The target is the purine-binding chemotaxis protein CheW from Fischerella.

Target sequence: MKTENKQRYLSLTLKDKYIALITLEHVQEIFTIDLTNICRVPQVSSCVVGVYNWRGEMLWLVDLERMFGYPPLGSQTDLFSKLMVIKLQYQGKSLGILVREIRDIENLDIQFLKSPDEHLFSLELSPFVQGYFISPSEEILISLNTKAIFQAQIGVGN

Starting minibinder sequence: SLARRAGRGPQQRAARELVRRAAPEDRLKRLRSFIGTGLEFVLEEDRPEARAEFEELEEAASSDPEFRAFLEEPR

A model of the two together, with the target as the first chain:
Amino acid sequence: MKTENKQRYLSLTLKDKYIALITLEHVQEIFTIDLTNICRVPQVSSCVVGVYNWRGEMLWLVDLERMFGYPPLGSQTDLFSKLMVIKLQYQGKSLGILVREIRDIENLDIQFLKSPDEHLFSLELSPFVQGYFISPSEEILISLNTKAIFQAQIGVGN
Amino acid sequence: SLARRAGRGPQQRAARELVRRAAPEDRLKRLRSFIGTGLEFVLEEDRPEARAEFEELEEAASSDPEFRAFLEEPR
């Protein structure tokens, strides 16, 4: 019975040491990327990096931190940092999310998921926040709205 | 758009580069995927022109011998 309230998440670090959570059921694959293999596309929102050839199939790539209003990963990341892609799947669509660092798998009780006040997070991040948890070490773990992530690339973040 | 007066708009140029990077047998599938999903990523103010470019690409793939030859080029 108690395990029926548990939800598995992939946790990852954002620039300001916030921790973000993505529902694990929406995570299809994690891999590192060779930036030279990205094909840029003009007239797209600033969070869109381009298109990547994933095993013979086309995969759109977005910079998750740029989507949230942070500087682009490539412009502010140490030259020695590796960039990772989380391939998301949602309602038959796929999207690759570039992130700086993946942490762990978290198994959290959704009864403790807190609803955000609209002013709790920045204007750029707030549309993507489903809710948040507070860890035993008093870290804020932000549960991201996967649907909002998929919808954002259609020009909302101009 | 001014790019259209030069014979190719920016989405047409991006589509051709994306297709050229694929093996010939995958190019039509790649083109359809780009046309079918790409408009969602185009900025709202640029969408009308991008839609026209995608429609031109679809027509060219169906009826333009030069474009069909391009899709089959070894690269």

All structures and changes in binding here are computed predictions, not measurements.

## Variant 1

Briefly, what do binder mutations Q11L, R21K and E40D do to binding?

Prediction: They improve it, and all three are carried forward. L11 packs against target P42, replacing a hydrogen bond to its backbone, and K21 keeps arginine's contact with target C39. The shorter D40 loses a salt bridge to target K93 and trades a backbone hydrogen bond with target I154 for packing. No single mutation can be credited.

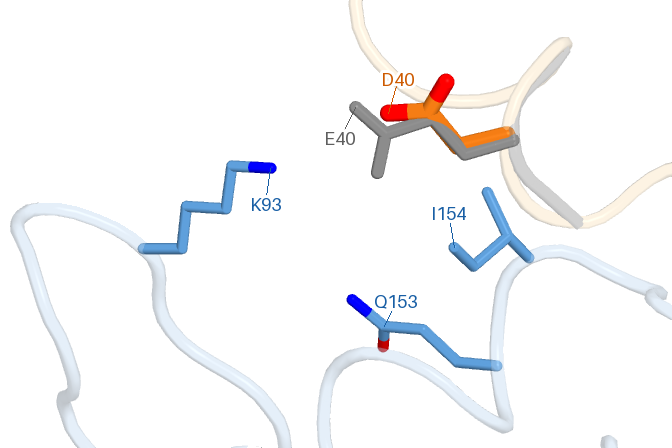
E40D, with the old side chain gray, the new one orange, and target K93, Q153 and I154 blue. Throughout, dashed lines are the polar contacts of just the one model drawn; only those that persist from model to model count as bonds in the text.

## Variant 2

F41D with E44W: keep or toss?

Prediction: Toss; binding worsens sharply, and the binder cannot be placed reliably. F41 lies against target W60, L95 and Q153, whereas E44 only grazes target V156. A charged aspartate probably suits F41's largely nonpolar site poorly.

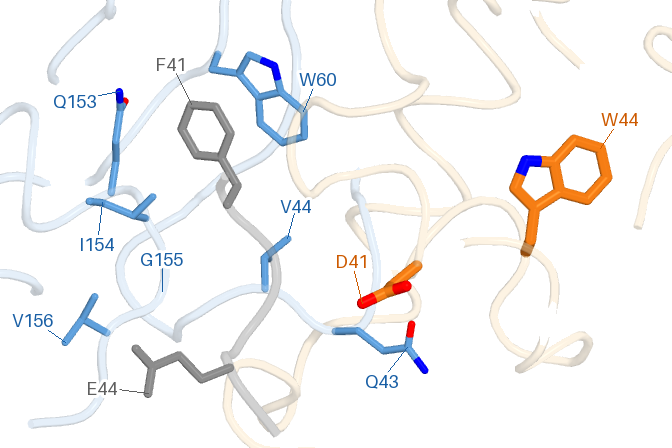
F41D and E44W overlaid on the earlier pose, near target W60, Q153 and V156.

## Variant 3

Do F41L and V42H bring a gain in affinity?

Prediction: No, they greatly reduce it. L41 still meets target W60 but not L95, and H42 brushes target Q153 instead of Q43 and V44. The binder shifts, losing contacts at L11 and R30. Leucine may fill the ring's space poorly, though H42 could share the blame.

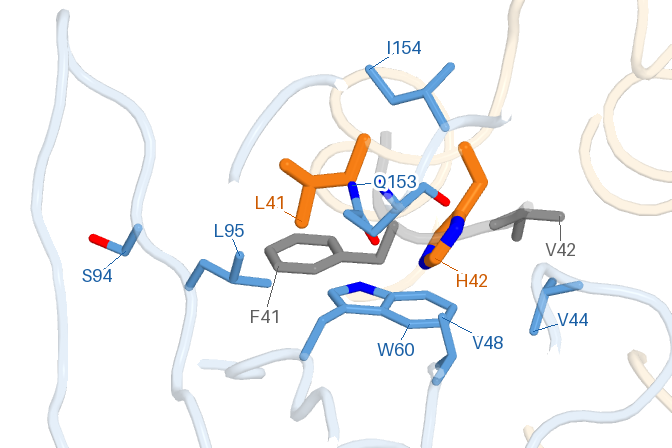
F41L and V42H near target W60, L95 and Q153, with the old binder overlaid on the new pose.

## Variant 4

Would swapping in E44S and R47N be an upgrade?

Prediction: No, a large downgrade. Light contacts with target V156 and G155 disappear, and the binder shifts, gaining some contacts but losing R30's hydrogen bonds to target N53 and G56. The original charged residues may support the pose indirectly.

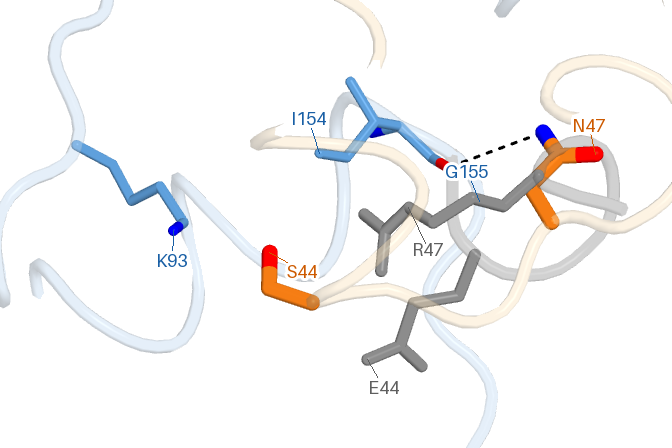
E44S and R47N near target I154 and G155, with the old binder overlaid on the new pose.

## Variant 5

Against the best design so far, is F41T with R47I tighter or looser?

Prediction: Much looser, with no dependable bound structure. Small, polar threonine probably cannot replace the ring against target W60 and L95, although the loss of R47, beside target G155, may also count.

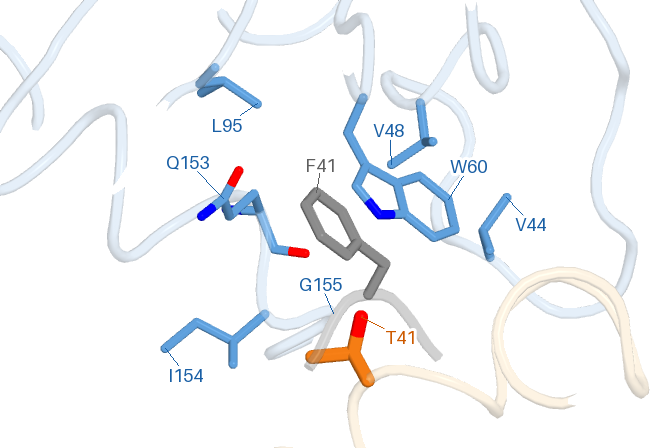
F41T overlaid on the earlier pose, near target W60, L95 and Q153.

## Variant 6

What happens to binding with L43P?

Prediction: It stays about level, and L43 remains. Proline has no backbone NH, and the backbone hydrogen bond with target Q43 is lost. Packing against target V44 and S45 survives, and a new backbone bond between binder F41 and target S45 may compensate.

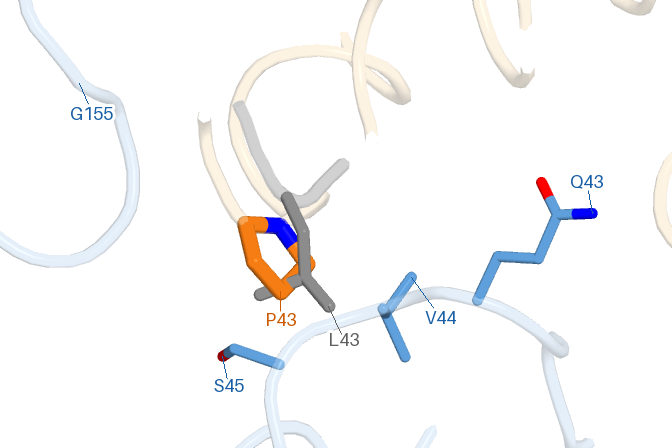
L43P beside target Q43, V44 and S45.

## Variant 7

In brief, how do L43H and E53S affect binding?

Prediction: They impair it severely. H43 keeps the backbone bond with target Q43 and packing on V44 and S45, though it stops packing on Q43. S53 loses a faint contact with that same residue. These small changes do not explain so large a drop.

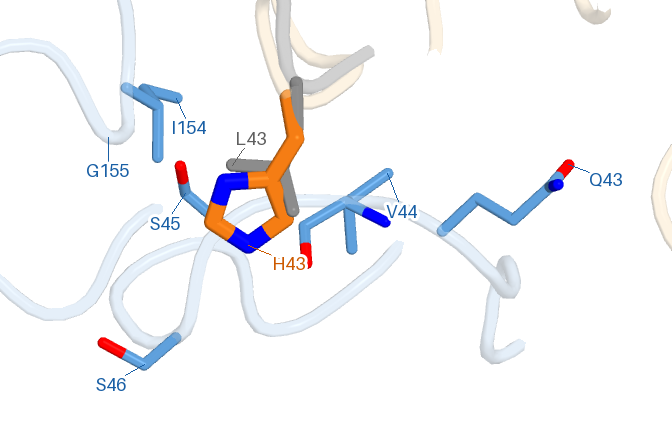
L43H beside target Q43, V44 and S45.

## Variant 8

V42I: keep or toss?

Prediction: Either; binding is essentially unaffected, so V42 stays. The larger isoleucine turns a glancing contact with target Q43 into packing, without evident benefit.

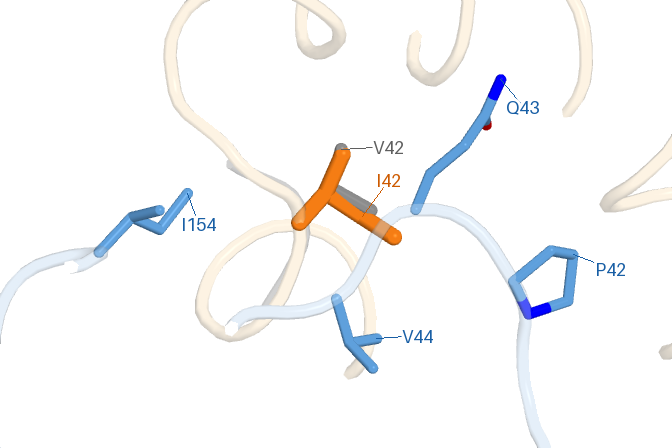
V42I beside target P42, Q43 and V44.

## Variant 9

Do F41H, L43I and D46V raise affinity?

Prediction: No, it falls steeply, and the binder's placement becomes uncertain. F41 normally rests on target W60 and L95, while L43 and D46 meet target Q43. Histidine may be too polar a ring, but its effect is not isolated.

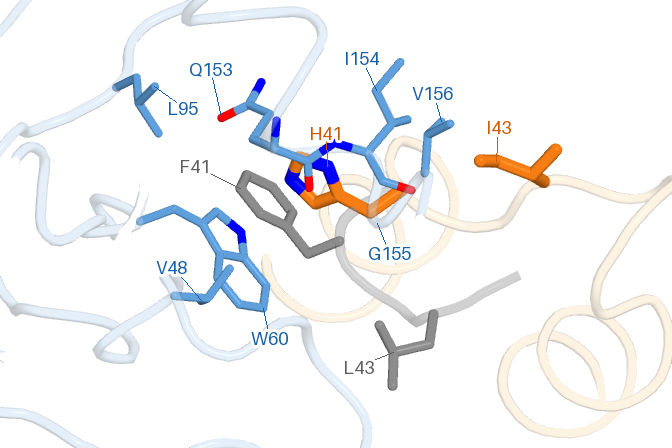
F41H and L43I overlaid on the earlier pose, near target W60, L95 and Q153.

## Variant 10

Suppose L11V, F41L and E44M go in. Is that an upgrade?

Prediction: No, a major downgrade, without a trustworthy pose. The side chains that meet target P42 (L11) and target W60 and L95 (F41) both shrink, suggesting that nonpolar character alone is insufficient. E44M also removes a charge near target V156.

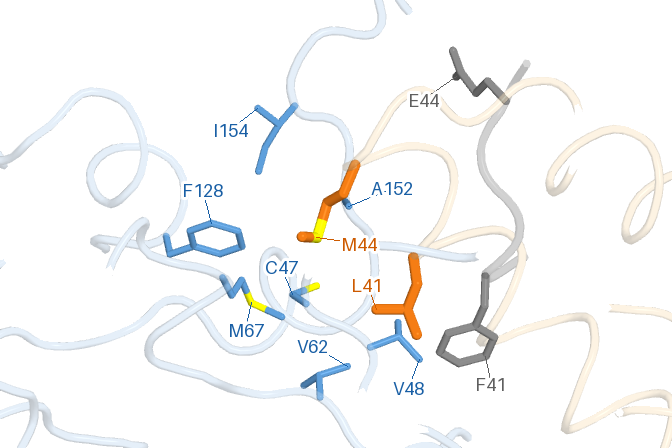
F41L and E44M, shown with target V48, V62, F128 and I154.

## Variant 11

Does S33Q bind more tightly or loosely than the best design so far?

Prediction: More tightly, and Q33 is carried forward. Serine hardly reaches target M58, while the longer glutamine packs against it. This mutation comes alone, so the gain is its own, plausibly through that added reach.

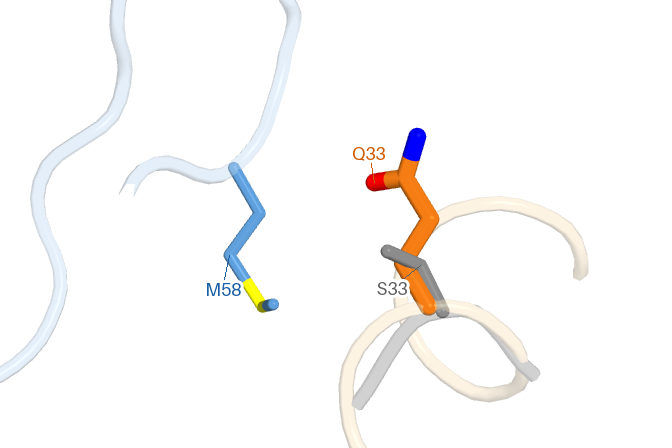
S33Q beside target M58.

## Variant 12

What happens to binding when A14L, G38S and L43R are introduced?

Prediction: It drops sharply, and no reliable complex emerges. A14 and G38 skim target P42 and W60 respectively, and L43 lies along target Q43 to S45. Added bulk or charge could be responsible.

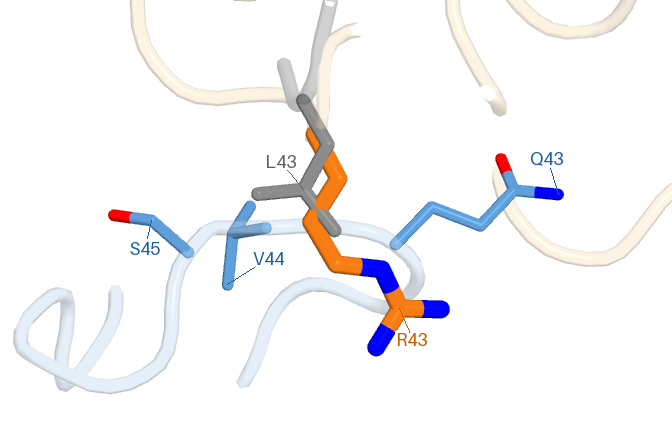
L43R beside target Q43, V44 and S45.

## Variant 13

Briefly, what do F34Q and L43P do to binding?

Prediction: They impair it greatly, leaving the pose unresolved. L43P alone is roughly neutral in variant 6, so suspicion falls on F34Q, which puts a polar amide where a ring covers target V41, M58 and W60.

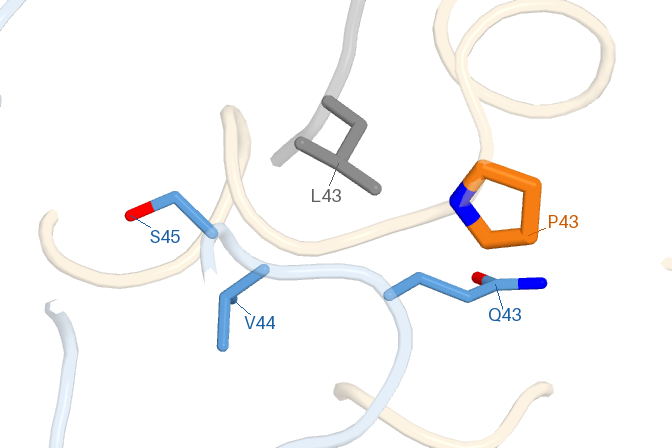
L43P overlaid on the earlier pose, beside target Q43, V44 and S45.

## Variant 14

G38V, F41L and D46N: keep or toss?

Prediction: Toss; binding is far worse. V38 gains packing on target V41 and W60, and N46 still meets target Q43. However, L41 exchanges target L95, Q153 and I154 for V44 and V156, and binder T37 loses its hydrogen bond to target W60. The new packing apparently cannot offset these losses.

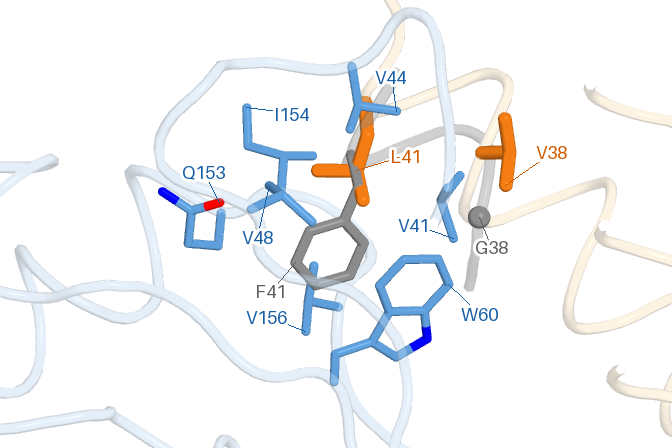
F41L and G38V near target V41, V44, W60 and V156.

## Variant 15

Are E17L and E53L a gain-of-affinity pair?

Prediction: No, affinity falls a long way. E17 rests against target C39 and E53 grazes target Q43, while neither leucine holds a steady contact. Removing two negative charges may matter, but the contacts alone hardly explain the size of the loss.

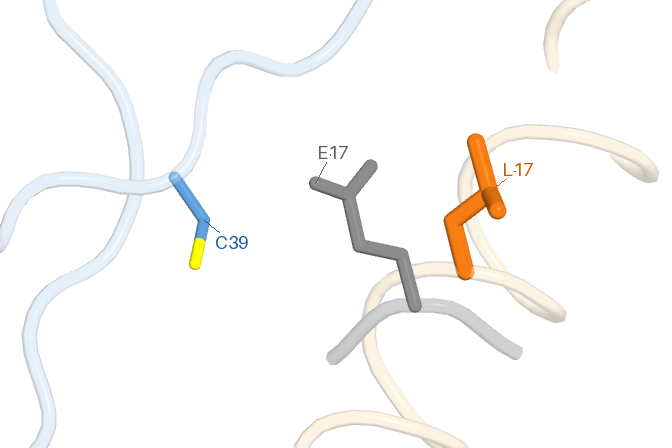
E17L beside target C39.

## Variant 16

Would L18F with R30L be an upgrade?

Prediction: Yes, and both are carried forward. F18 keeps leucine's contacts with target C39, V51 and M58 and adds Y52 and N53. L30 trades a hydrogen bond to target G56 for packing, still touching E57 and M58, while binder K29 now bonds to that glycine's backbone. Broader nonpolar coverage may explain the gain, though neither mutation is tested alone.

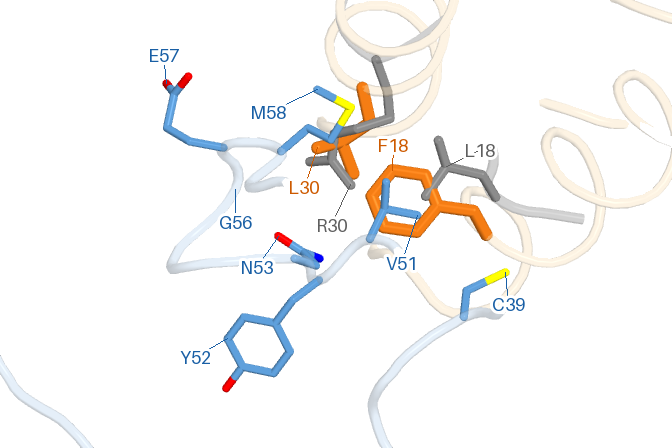
L18F and R30L near target V51, Y52, N53, G56 and M58.

## Variant 17

Is D46M tighter or looser than the best design so far?

Prediction: Neither; affinity roughly matches, and D46 stays. Both side chains lie against target Q43, suggesting that this contact needs no charge.

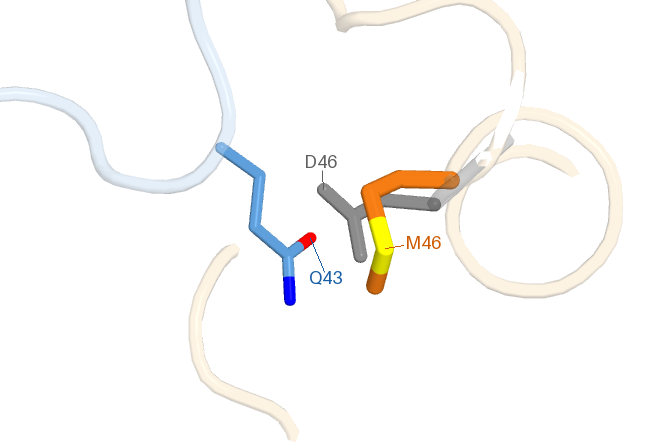
D46M beside target Q43.

## Variant 18

What happens to binding with F18V and D40L?

Prediction: It decreases greatly, and the binder has no convincing placement. Valine probably cannot span F18's patch of target C39, V51, Y52, N53 and M58. Replacing D40, whose backbone bonds to target G155, may contribute too.

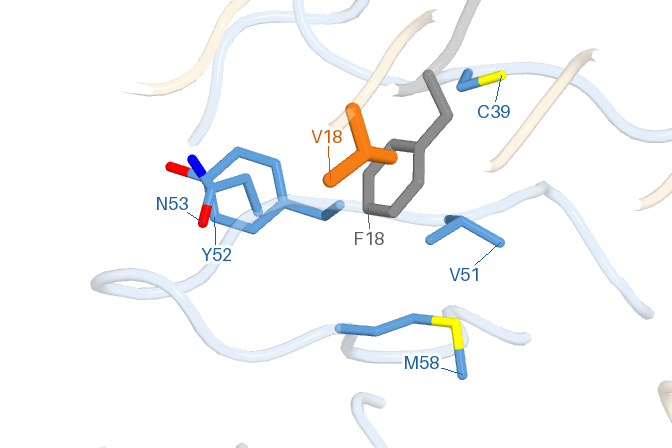
F18V near target C39, V51, Y52, N53 and M58.

## What the target favors

The best design overall is variant 16, carrying Q11L, L18F, R21K, R30L, S33Q and E40D. It is predicted to bind far better than the start, with a confidently modelled interface.

Final sequence: SLARRAGRGPLQRAAREFVRKAAPEDRLKLLRQFIGTGLDFVLEEDRPEARAEFEELEEAASSDPEFRAFLEEPR

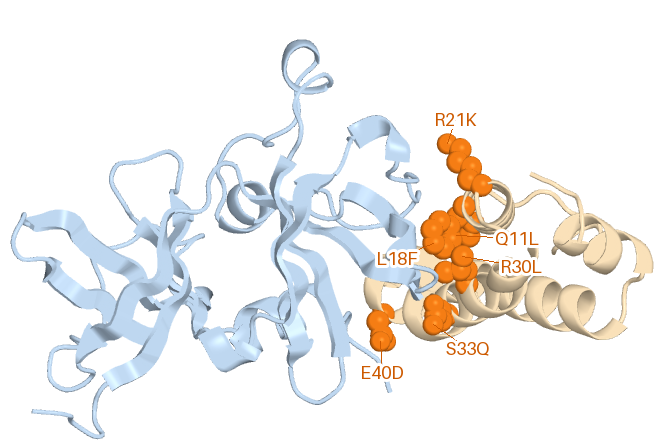
The final complex, with the target pale blue, the binder pale orange, and side chains that differ from the start as orange spheres.

The predictions favor aromatic rings at binder positions 18, 34 and 41, covering the target's nonpolar strand residues V51, M58, W60 and L95. Around them, they favor leucine at 30 (tested only alongside F18) and glutamine at 33, long enough to pack on target M58 and hydrogen-bond to its backbone and to E57. Binder K29 adds a salt bridge to target E57, and binder T37 a hydrogen bond to target W60.

Along the target's loops, binder L11 and E17 meet P42 and C39, while binder D40 and L43 make backbone bonds to G155 and Q43. V42I, L43P and D46M are each tolerated without predicted gain.

The predictions argue against smaller or polar replacements for the three phenylalanines, and against removing the binder's charged pairs E17 and E53 or E44 and R47. These warnings all rest on combined mutations, and the most consistent is to keep F41.